# Designing an antibody Fv against a Hahella YopT-type peptidase

The target is a peptidase C58 YopT-type domain-containing protein from Hahella.

Target sequence: MIIRRIAEFDQTVAMSGLAGRSQAASEGACHNFTINWLSLMFQDNGDITRARQRMAKLGVRSGAGNPVLQKAFGDRWDEGGNAYKQADKLMIQIRGLKEVALLKDYSHFSQRWLESTLMSPQYAGYIYSFWFPMKVVGADGAHTIGFFRSISGRQGQVVPNDATIVVFDPNYGEFHVPEAEFHKWFRKFRTYYGGTVASHMVKCVAPS

Starting Fv, with its heavy (H:) and light (L:) chains each numbered sequentially: VH: QVQLQESGAEVMKPGASVKISCKATGYTFTSYIMEWVKQRPGHGLEWIGEIDPFLDNAYYNEKFKGKATFTADTSSNTAYMQLSSLTSEDSAVYYCARRLDQERYWGQGTTLTVSS VL: DIELTQSPATLSVTPGDSVSLSCRASQSIGTDLHWYQQKSHESPRLLIKYANELMSGIPSRFSGSGSGTDFTLSINSVETEDFGMYFCQQSKQFPWTFGGGTKLEIK

The predicted pose of the binder on its target:
């Protein structure tokens, strides 16, 4: 099995046609899309053959579709401290999920740690947020993507020897990544976000 | 706003090779997969394969392995298909298409004529 | 490979007639069947996705039905702009495949 993008998504297109968007609202959109994607993955029992239908649902029903939550998240993010955690919990709960672990809270980035975590997963659904330096004007960017590990017969449970990591990036879509190839995928992925990740947050979710 | 501009029509001799280009504008090139499709009169449409500019990976219909080769140049937002060892069966219109869900934005088509 | 067989190959009708075009898959594809229209010297245009989902901007006289192996595109009261080629396409299994087409022409 090789790395493959199985369905495309572009959050900018999905949000086009709405009233003007702030930077904070745009950052909340990647969280919102990622949480919605995880909810759909759980509803589909991890069925990878439904990726195109998931992208269609994200584009119509959830991507443009909660400006109140996007604003609330953006306001909490701009406050700093722990305010964003409450907005994040609200976004998760509205989609029928719950936070079951916080493995990293915007701490020093380690790709080796992330790989090890995904190779021996305790949960199926992962919210991955990270900071990266932008090459223009020295500004920092923030982004959120999702990981999903196959589950067998139980929500939130991971079957040992599932060799595939499903990845969703709101800017690019859904990828199938064999475990053995994740380091290659992630190196390529980083080139689209400045080549360096400064810090990251890893949160696990399951159905409520 | 999305536009795919293919290279112009080609007349080629059997045994030659040809490279068809597809220049993309109006969207982020690496965000979407680019497909290539063959159309011969009376034979309908055949999916040749696809290239993912994000991954720099190409995937081919088995019928076209060894015949078609895809590349993508992210600096010029241009996808390429090379067809090798041309025969009269390669005479067709060739489309590039950007896919989102099941909706495709198509190039205008490149007509290839292979004749002696 | 999943083979799609379209019938009839040609359908000659008068504007105002209602017609049905058939697409049959060699194995079950669920609802992963899509319909395209192609007019002379133009690129294909998606009419219906996932068997029955009418695309935005397509007239409501077009509809799709079916699941599994048998699918139908219906045009209620054909208009002169509807003449051309119609293709079905499956997205259940790689490689993606198209039907051979039905030509809708004026009688």
């Amino acid at each position: 099995m090789i790395i493959r993008r199985i369905a495309e998504f572009d959050q900018t297109v999905a949000m086009s046609g709405l009233a003007g968007r702030s930077q904070a609202a745009s950052e909340g959109a990647c969280h919102n899309f990622t949480i919605n994607w995880l909810s759909l993955m759980f509803q589909d029992n991890g069925d990878i053959t439904r990726a195109r239908q998931r992208m269609a649902k994200l584009g119509v029903r959830s991507g443009a579709g909660n400006p109140v939550l996007q604003k609330a998240f953006g306001d909490r993010w701009d406050e700093g401290g722990n305010a964003y955690k409450q907005a994040d919990k609200l976004m998760i709960q509205i989609r029928g999920l719950k936070e079951v672990a916080l493995l990293k809270d915007y701490s020093h980035f380690s790709q080796r740690w992330l790989e090890s975590t995904l190779m021996s997963p305790q949960y199926a659904g992962y919210i991955y947020s990270f900071w990266f330096p932008m090459k223009v004007v020295g500004a920092d960017g923030a982004h959120t993507i999702g990981f999903f590990r196959s589950i067998s017969g139980r929500q939130g449970q991971v079957v040992p020897n599932d060799a595939t990591i499903v990845v969703f990036d709101p800017n690019y879509g859904e990828f199938h990544v064999p475990e053995a190839e994740f380091h290659k995928w992630f190196r390529k992925f980083r080139t689209y976000y400045g080549g360096t990740v400064a810090s990251h947050m890893v949160k696990c979710v399951a159905p409520s | 706003q999305v536009q795919l501009q293919e290279s112009g029509a080609e007349v080629m001799k059997p045994g030659a090779s040809v490279k068809i280009s597809c220049k993309a504008t109006g969207y982020t090139f690496t965000s979407y997969i680019m497909e290539w499709v063959k159309q011969r009169p009376g034979h309908g449409l055949e999916w040749i394969g696809e290239i993912d500019p994000f991954l720099d990976n190409a995937y081919y219909n088995e019928k076209f392995k060894g015949k078609a080769t895809f590349t993508a140049d992210t600096s010029s937002n241009t996808a390429y298909m090379q067809l090798s060892s041309l025969t009269s069966e390669d005479s067709a219109v060739y489309y590039c298409a950007r896919r989102l869900d099941q909706e495709r934005y198509w190039g205008q088509g490149t007509t290839l004529t292979v004749s002696s | 490979d999943i083979e799609l067989t379209q019938s009839p190959a040609t359908l000659s009708v008068t504007p105002g007639d209602s017609v049905s075009l058939s697409c049959r898959a060699s194995q079950s594809i669920g609802t992963d069947l899509h319909w395209y229209q192609q007019k002379s010297h133009e690129s294909p245009r998606l009419l219906i996705k996932y068997a029955n989902e009418l695309m935005s901007g397509i007239p409501s006289r077009f509809s799709g039905s079916g699941s599994g192996t048998d699918f139908t595109l219906s045009i209620n009261s054909v208009e002169t702009e509807d003449f051309g080629m119609y293709f079905c396409q499956q997205s259940k299994q790689f490689p993606w495949t198209f039907g051979g087409g039905t030509k809708l022409e004026i009688k």

All structures here are computer models, so every effect on binding is a prediction rather than a measurement.

## L to Y at position H:100

H:L100, in CDR-H3, rests against the target's E8 (residues without a prefix are always the target's). What happens when a larger, aromatic tyrosine takes its place?

Result: Computed binding goes up, and this variant becomes the running best. H:Y100 keeps the E8 contact, extends to F9, D10 and V13, and hydrogen bonds to the D10 backbone. Broader packing with a polar anchor probably explains the gain.

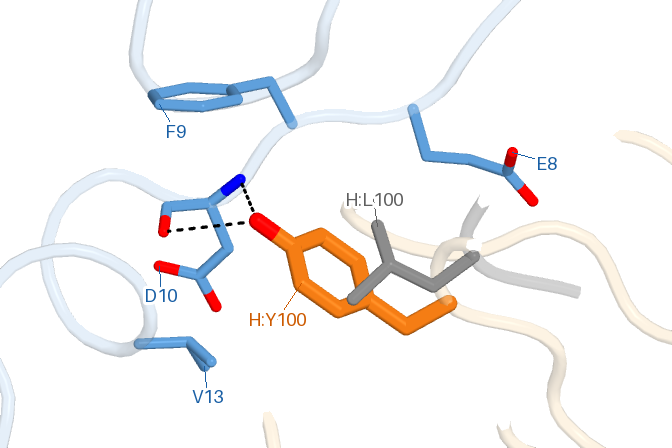
L to Y at position H:100 beside E8, F9, D10 and V13, with the old side chain gray, the new one orange and target residues blue. Here and below, any dashes link polar atoms that lie close in one sampled model; the text follows the consensus of the predictions, so the two can differ.

## Y to F at position H:100

H:Y100 spans E8, F9, D10 and V13 and bonds to the D10 backbone. Does it matter if the ring has no hydroxyl?

Result: Computed binding goes down. H:F100 packs only against E8, and H:Y32 loses its packing on D10. The hydroxyl seems to hold the ring where it can reach the other residues.

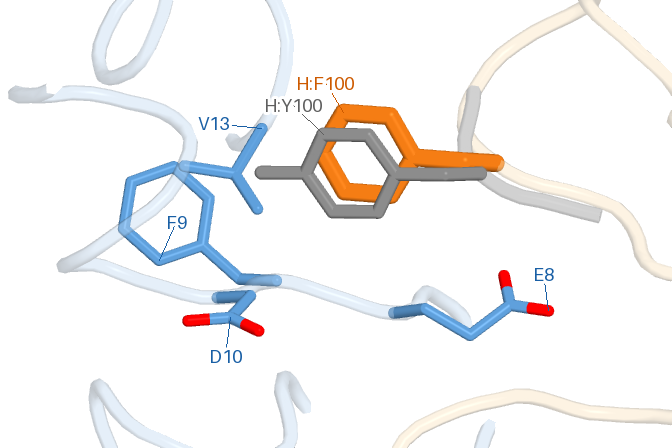
Y to F at position H:100, shown with E8, F9, D10 and V13.

## Y to R at position H:32 and F to N at position H:54

H:Y32, in CDR-H1, packs against D10 and hydrogen bonds to it. H:F54, in CDR-H2, nestles among Y172, F175, F189 and Y192. How does the design fare with polar replacements for both rings?

Result: Computed binding goes down sharply, and the complex cannot be modelled with confidence. Asparagine is probably a poor match for an aromatic cluster, but either mutation could be responsible.

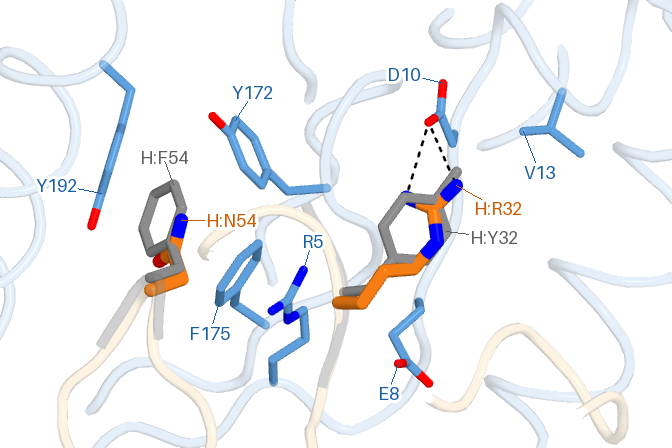
Y to R at position H:32 and F to N at position H:54, with R5, E8, D10, V13, Y172, F175 and Y192.

## Y to K at position H:100

The running best still has H:Y100, whose contacts include the acidic E8 and D10. What does a positively charged lysine do here?

Result: Computed binding goes down a long way. H:K100 only grazes E8 and V13. H:Y32 picks up packing on E8 but loses its hydrogen bond to D10, and H:S31 loses contact with Y172. Charge apparently cannot replace the ring's shape and anchoring hydroxyl.

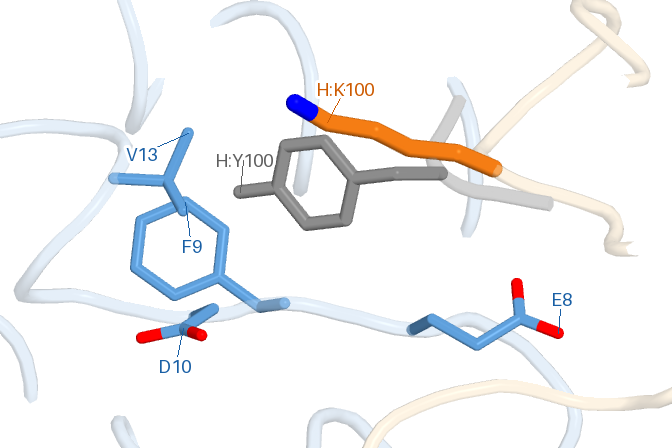
Y to K at position H:100, shown with E8, F9, D10 and V13.

## Y to D at position H:59

H:Y59, in CDR-H2, lies against R4. How does a negative charge next to this arginine affect the design?

Result: Computed binding stays about the same, and the tyrosine is kept. H:D59 forms a salt bridge with R4, while L:F94 stops packing on that residue. The new attraction may simply offset the lost packing.

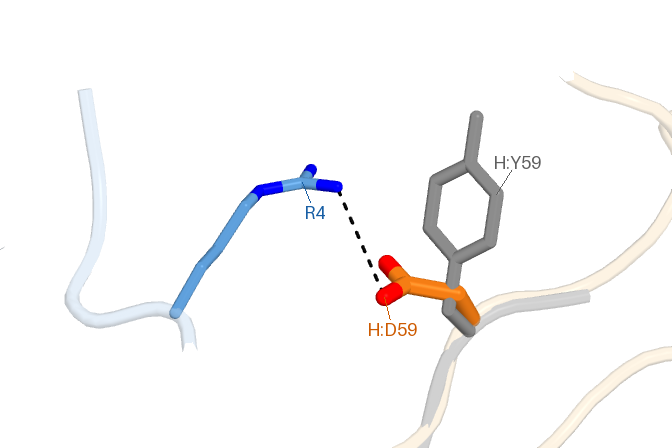
Y to D at position H:59, next to R4.

## T to I at position H:30

H:T30, in CDR-H1, touches Y192 and makes a backbone hydrogen bond to R5. What comes of a side chain that is also branched but wholly nonpolar?

Result: Computed binding goes up, making this the running best. H:I30 keeps both interactions and adds packing on Y172, though H:L55 loses a contact with R5. Its hydrocarbon surface probably suits the two tyrosine rings better than threonine's hydroxyl does.

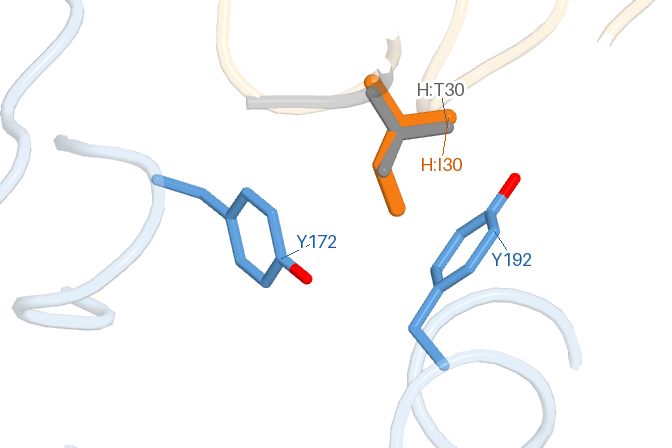
T to I at position H:30, with Y172 and Y192.

## I to L at position H:33

H:I33, in CDR-H1, packs against E8 and bonds to it through the backbone. Does moving the side chain's branch point make a difference?

Result: Computed binding holds roughly steady, so isoleucine stays. H:L33 retains the E8 interactions and also touches R5, while H:Y59 loses contact with I2. Either nonpolar shape appears to fit.

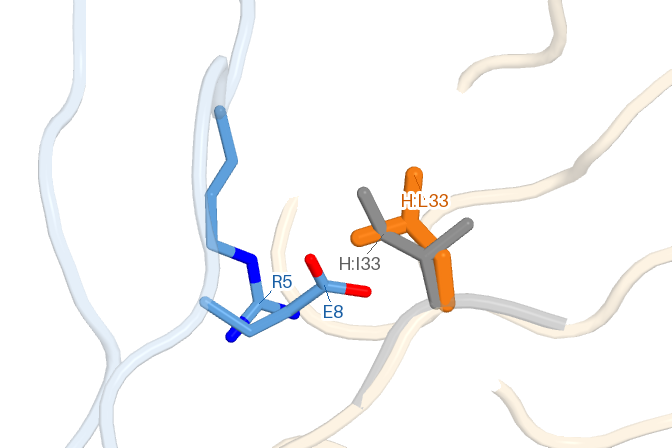
I to L at position H:33, with R5 and E8.

## I to Y at position H:30

H:I30 sits against Y172 and Y192, with its backbone bonded to R5. How does an aromatic ring compare?

Result: There is little change in computed binding, and H:I30 remains. H:Y30 makes the same contacts, although H:I33 loses its backbone bond to E8. The extra bulk seems to be accommodated without adding anything.

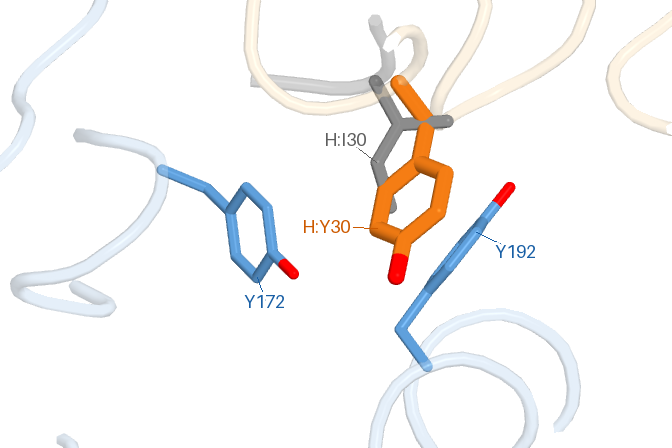
I to Y at position H:30, with Y172 and Y192.

## D to L at position H:52 and Y to A at position H:59

In CDR-H2, H:D52 packs on R5 and forms a salt bridge with it, while H:Y59 touches I2 and R4. What follows when both become nonpolar?

Result: Computed binding goes down steeply, and no reliable bound arrangement emerges. Because position H:59 has already tolerated losing its ring, removing the charged partner of R5 is the likelier cause. The paired mutations leave that unproven.

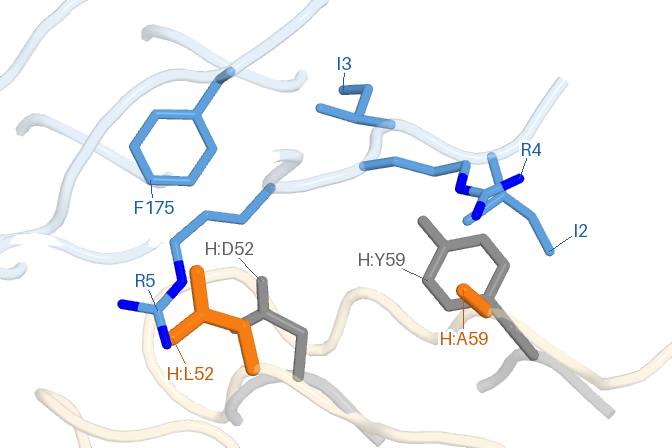
D to L at position H:52 and Y to A at position H:59, with I2, I3, R4, R5 and F175.

## Y to R at position H:59

H:Y59 contacts I2 and the positively charged R4. What is the effect of an arginine in this spot?

Result: Computed binding goes up, and H:R59 joins the running best. It packs on R4 despite their like charges. H:L55 regains contact with R5, and H:E50 loses its salt bridge to R4. Arginines can stack their flat ends together, but these contacts do not clearly explain the gain.

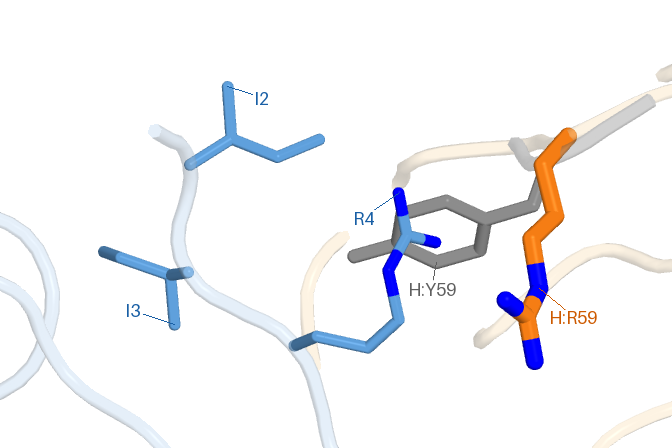
Y to R at position H:59, with I2, I3 and R4.

## P to T at position H:53

H:P53, in CDR-H2, only brushes Y192. What happens when this rigid residue gives way to threonine?

Result: Computed binding is essentially unchanged, and proline is retained. H:T53 lightly touches R5 and Y192, while H:Y32 loses packing on D10 and H:I33 its backbone bond to E8. Neither side chain seems to contribute much directly.

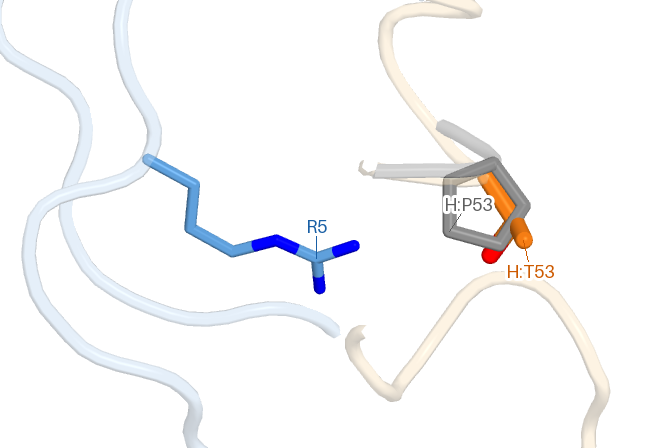
P to T at position H:53, near R5.

## I to M at position H:30

H:I30 packs on both Y172 and Y192. How does a longer, unbranched methionine perform?

Result: Computed binding goes down. H:M30 keeps Y192 and the backbone bond to R5 but misses Y172. H:I33 also loses its backbone bond to E8, though that happened harmlessly with H:Y30. Reaching Y172 is the likelier distinction: isoleucine and tyrosine do, while threonine and methionine do not.

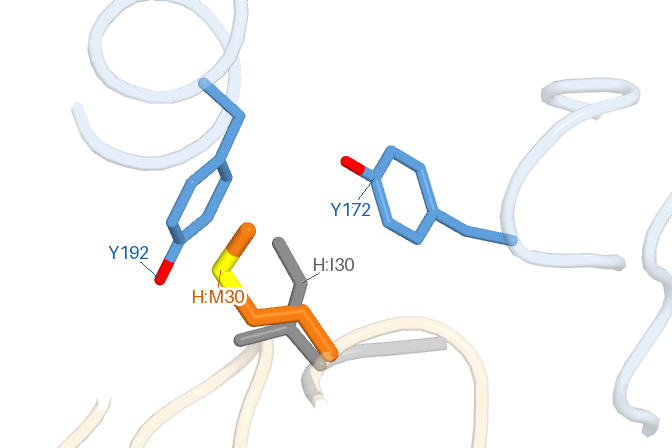
I to M at position H:30, with Y172 and Y192.

## F to Y at position H:54

In the running best, H:F54 contacts Y172, F175, W185, F189 and Y192, and its backbone bonds to Y192. What does adding a hydroxyl do?

Result: Computed binding stays about level, so phenylalanine is kept. H:Y54 no longer packs on W185 or F189 but preserves the rest. A ring against Y172, F175 and Y192 may be enough.

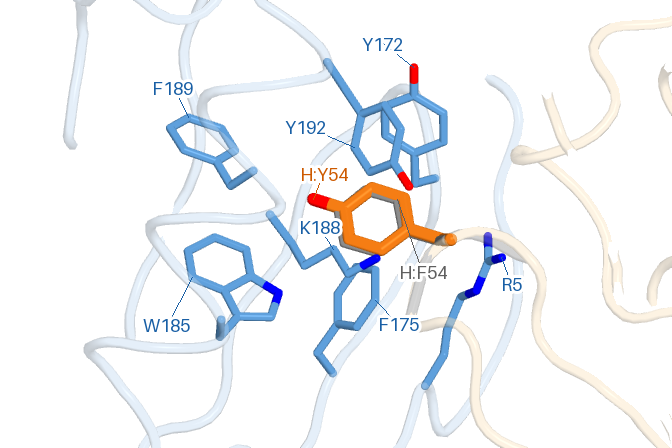
F to Y at position H:54, with R5, Y172, F175, W185, K188, F189 and Y192.

## I to N at position H:33 and F to Y at position H:54

H:I33 packs on E8 and bonds to it through the backbone, while H:F54 occupies the aromatic cluster. What happens when asparagine at the first site accompanies tyrosine at the second?

Result: Computed binding goes down. H:N33 keeps the backbone bond but loses the packing, H:Y54 behaves as before, and H:R99 comes near the like-charged R52. Since H:Y54 alone was neutral, asparagine is the probable cause, suggesting that position H:33 needs nonpolar bulk.

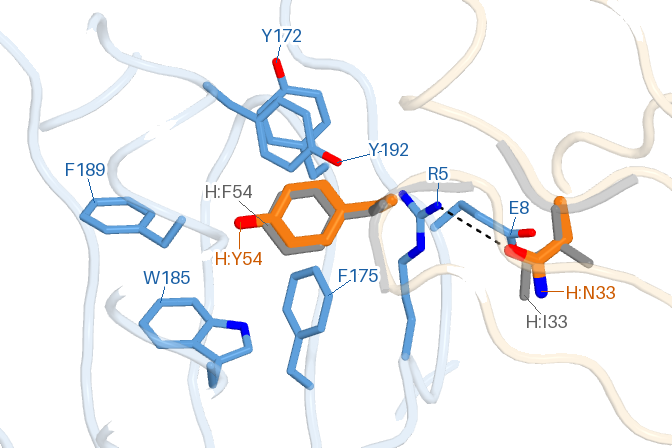
I to N at position H:33 and F to Y at position H:54, with R5, E8, Y172, F175, W185, F189 and Y192.

## S to K at position H:31 and F to Y at position L:94

H:S31, in CDR-H1, touches Y172 and makes a backbone bond to R5. L:F94, in CDR-L3, has no consistent target contact in the running best. What do an added charge and an added hydroxyl bring?

Result: Computed binding goes up, and both mutations are carried forward. H:K31 keeps serine's interactions and also packs on D10, forming a salt bridge, while L:Y94 hydrogen bonds to R52. Elsewhere, L:W96 packs on R52 and the H:A58 backbone bonds to R4, although H:R99 approaches R52 and H:I33 loses its backbone bond to E8. Both new polar pairings could help, and their shares cannot be separated.

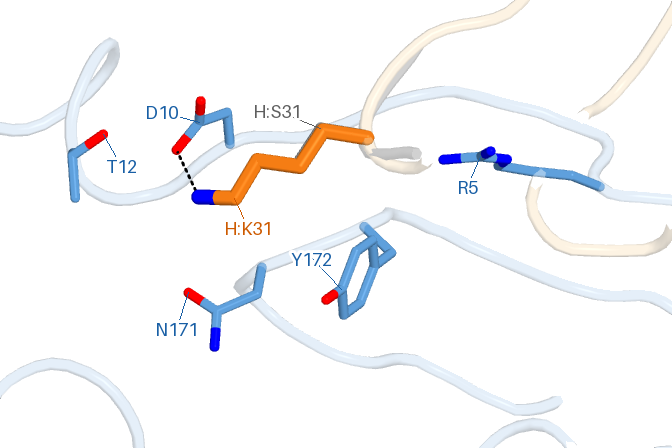
S to K at position H:31, with R5, D10, T12, N171 and Y172.

## The overall best design

This last variant is the overall best, combining H:I30, H:K31, H:R59, H:Y100 and L:Y94. Its computed binding is far above that of the starting Fv, and its interface is modelled with confidence.

Final sequence: VH: QVQLQESGAEVMKPGASVKISCKATGYTFIKYIMEWVKQRPGHGLEWIGEIDPFLDNARYNEKFKGKATFTADTSSNTAYMQLSSLTSEDSAVYYCARRYDQERYWGQGTTLTVSS VL: DIELTQSPATLSVTPGDSVSLSCRASQSIGTDLHWYQQKSHESPRLLIKYANELMSGIPSRFSGSGSGTDFTLSINSVETEDFGMYFCQQSKQYPWTFGGGTKLEIK

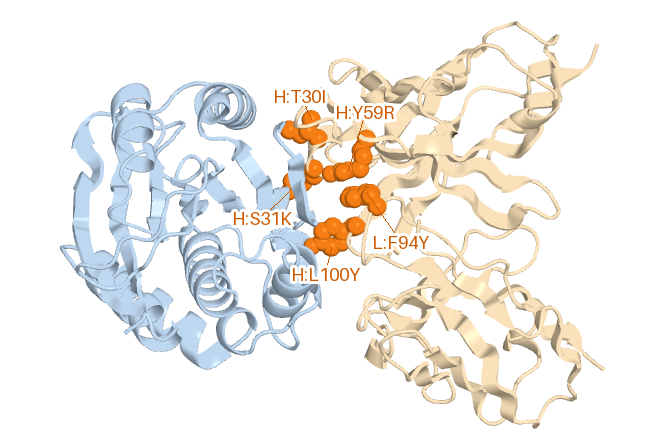
The whole final complex, with the target pale blue, the binder pale orange and side chains that differ from the start as orange spheres.

## What this target wants from a binder

Along the target's stretch from E8 to V13, the predictions favor tyrosine at H:100, supplying both a ring and a hydrogen bond to the D10 backbone. They also favor isoleucine or leucine at H:33, against E8. The best model keeps H:Y32 on D10, H:R99 paired with E8 and H:D52 paired with R5, though none was tested alone.

At the aromatic cluster around Y172, F175 and Y192, the predictions favor phenylalanine or tyrosine at H:54, and isoleucine or tyrosine at H:30 to reach both target tyrosines. Beside R4 they prefer arginine at H:59, for unclear reasons. H:K31 and L:Y94, meeting D10 and R52, are favored as a pair.

The predictions argue against phenylalanine or lysine at H:100, methionine at H:30 and probably asparagine at H:33. They also warn against combining H:R32 with H:N54, or H:L52 with H:A59. Above all, avoid choosing by charge alone: in these models, opposite charge gains nothing at H:59 and is costly at H:100, where it displaces a well-fitted ring.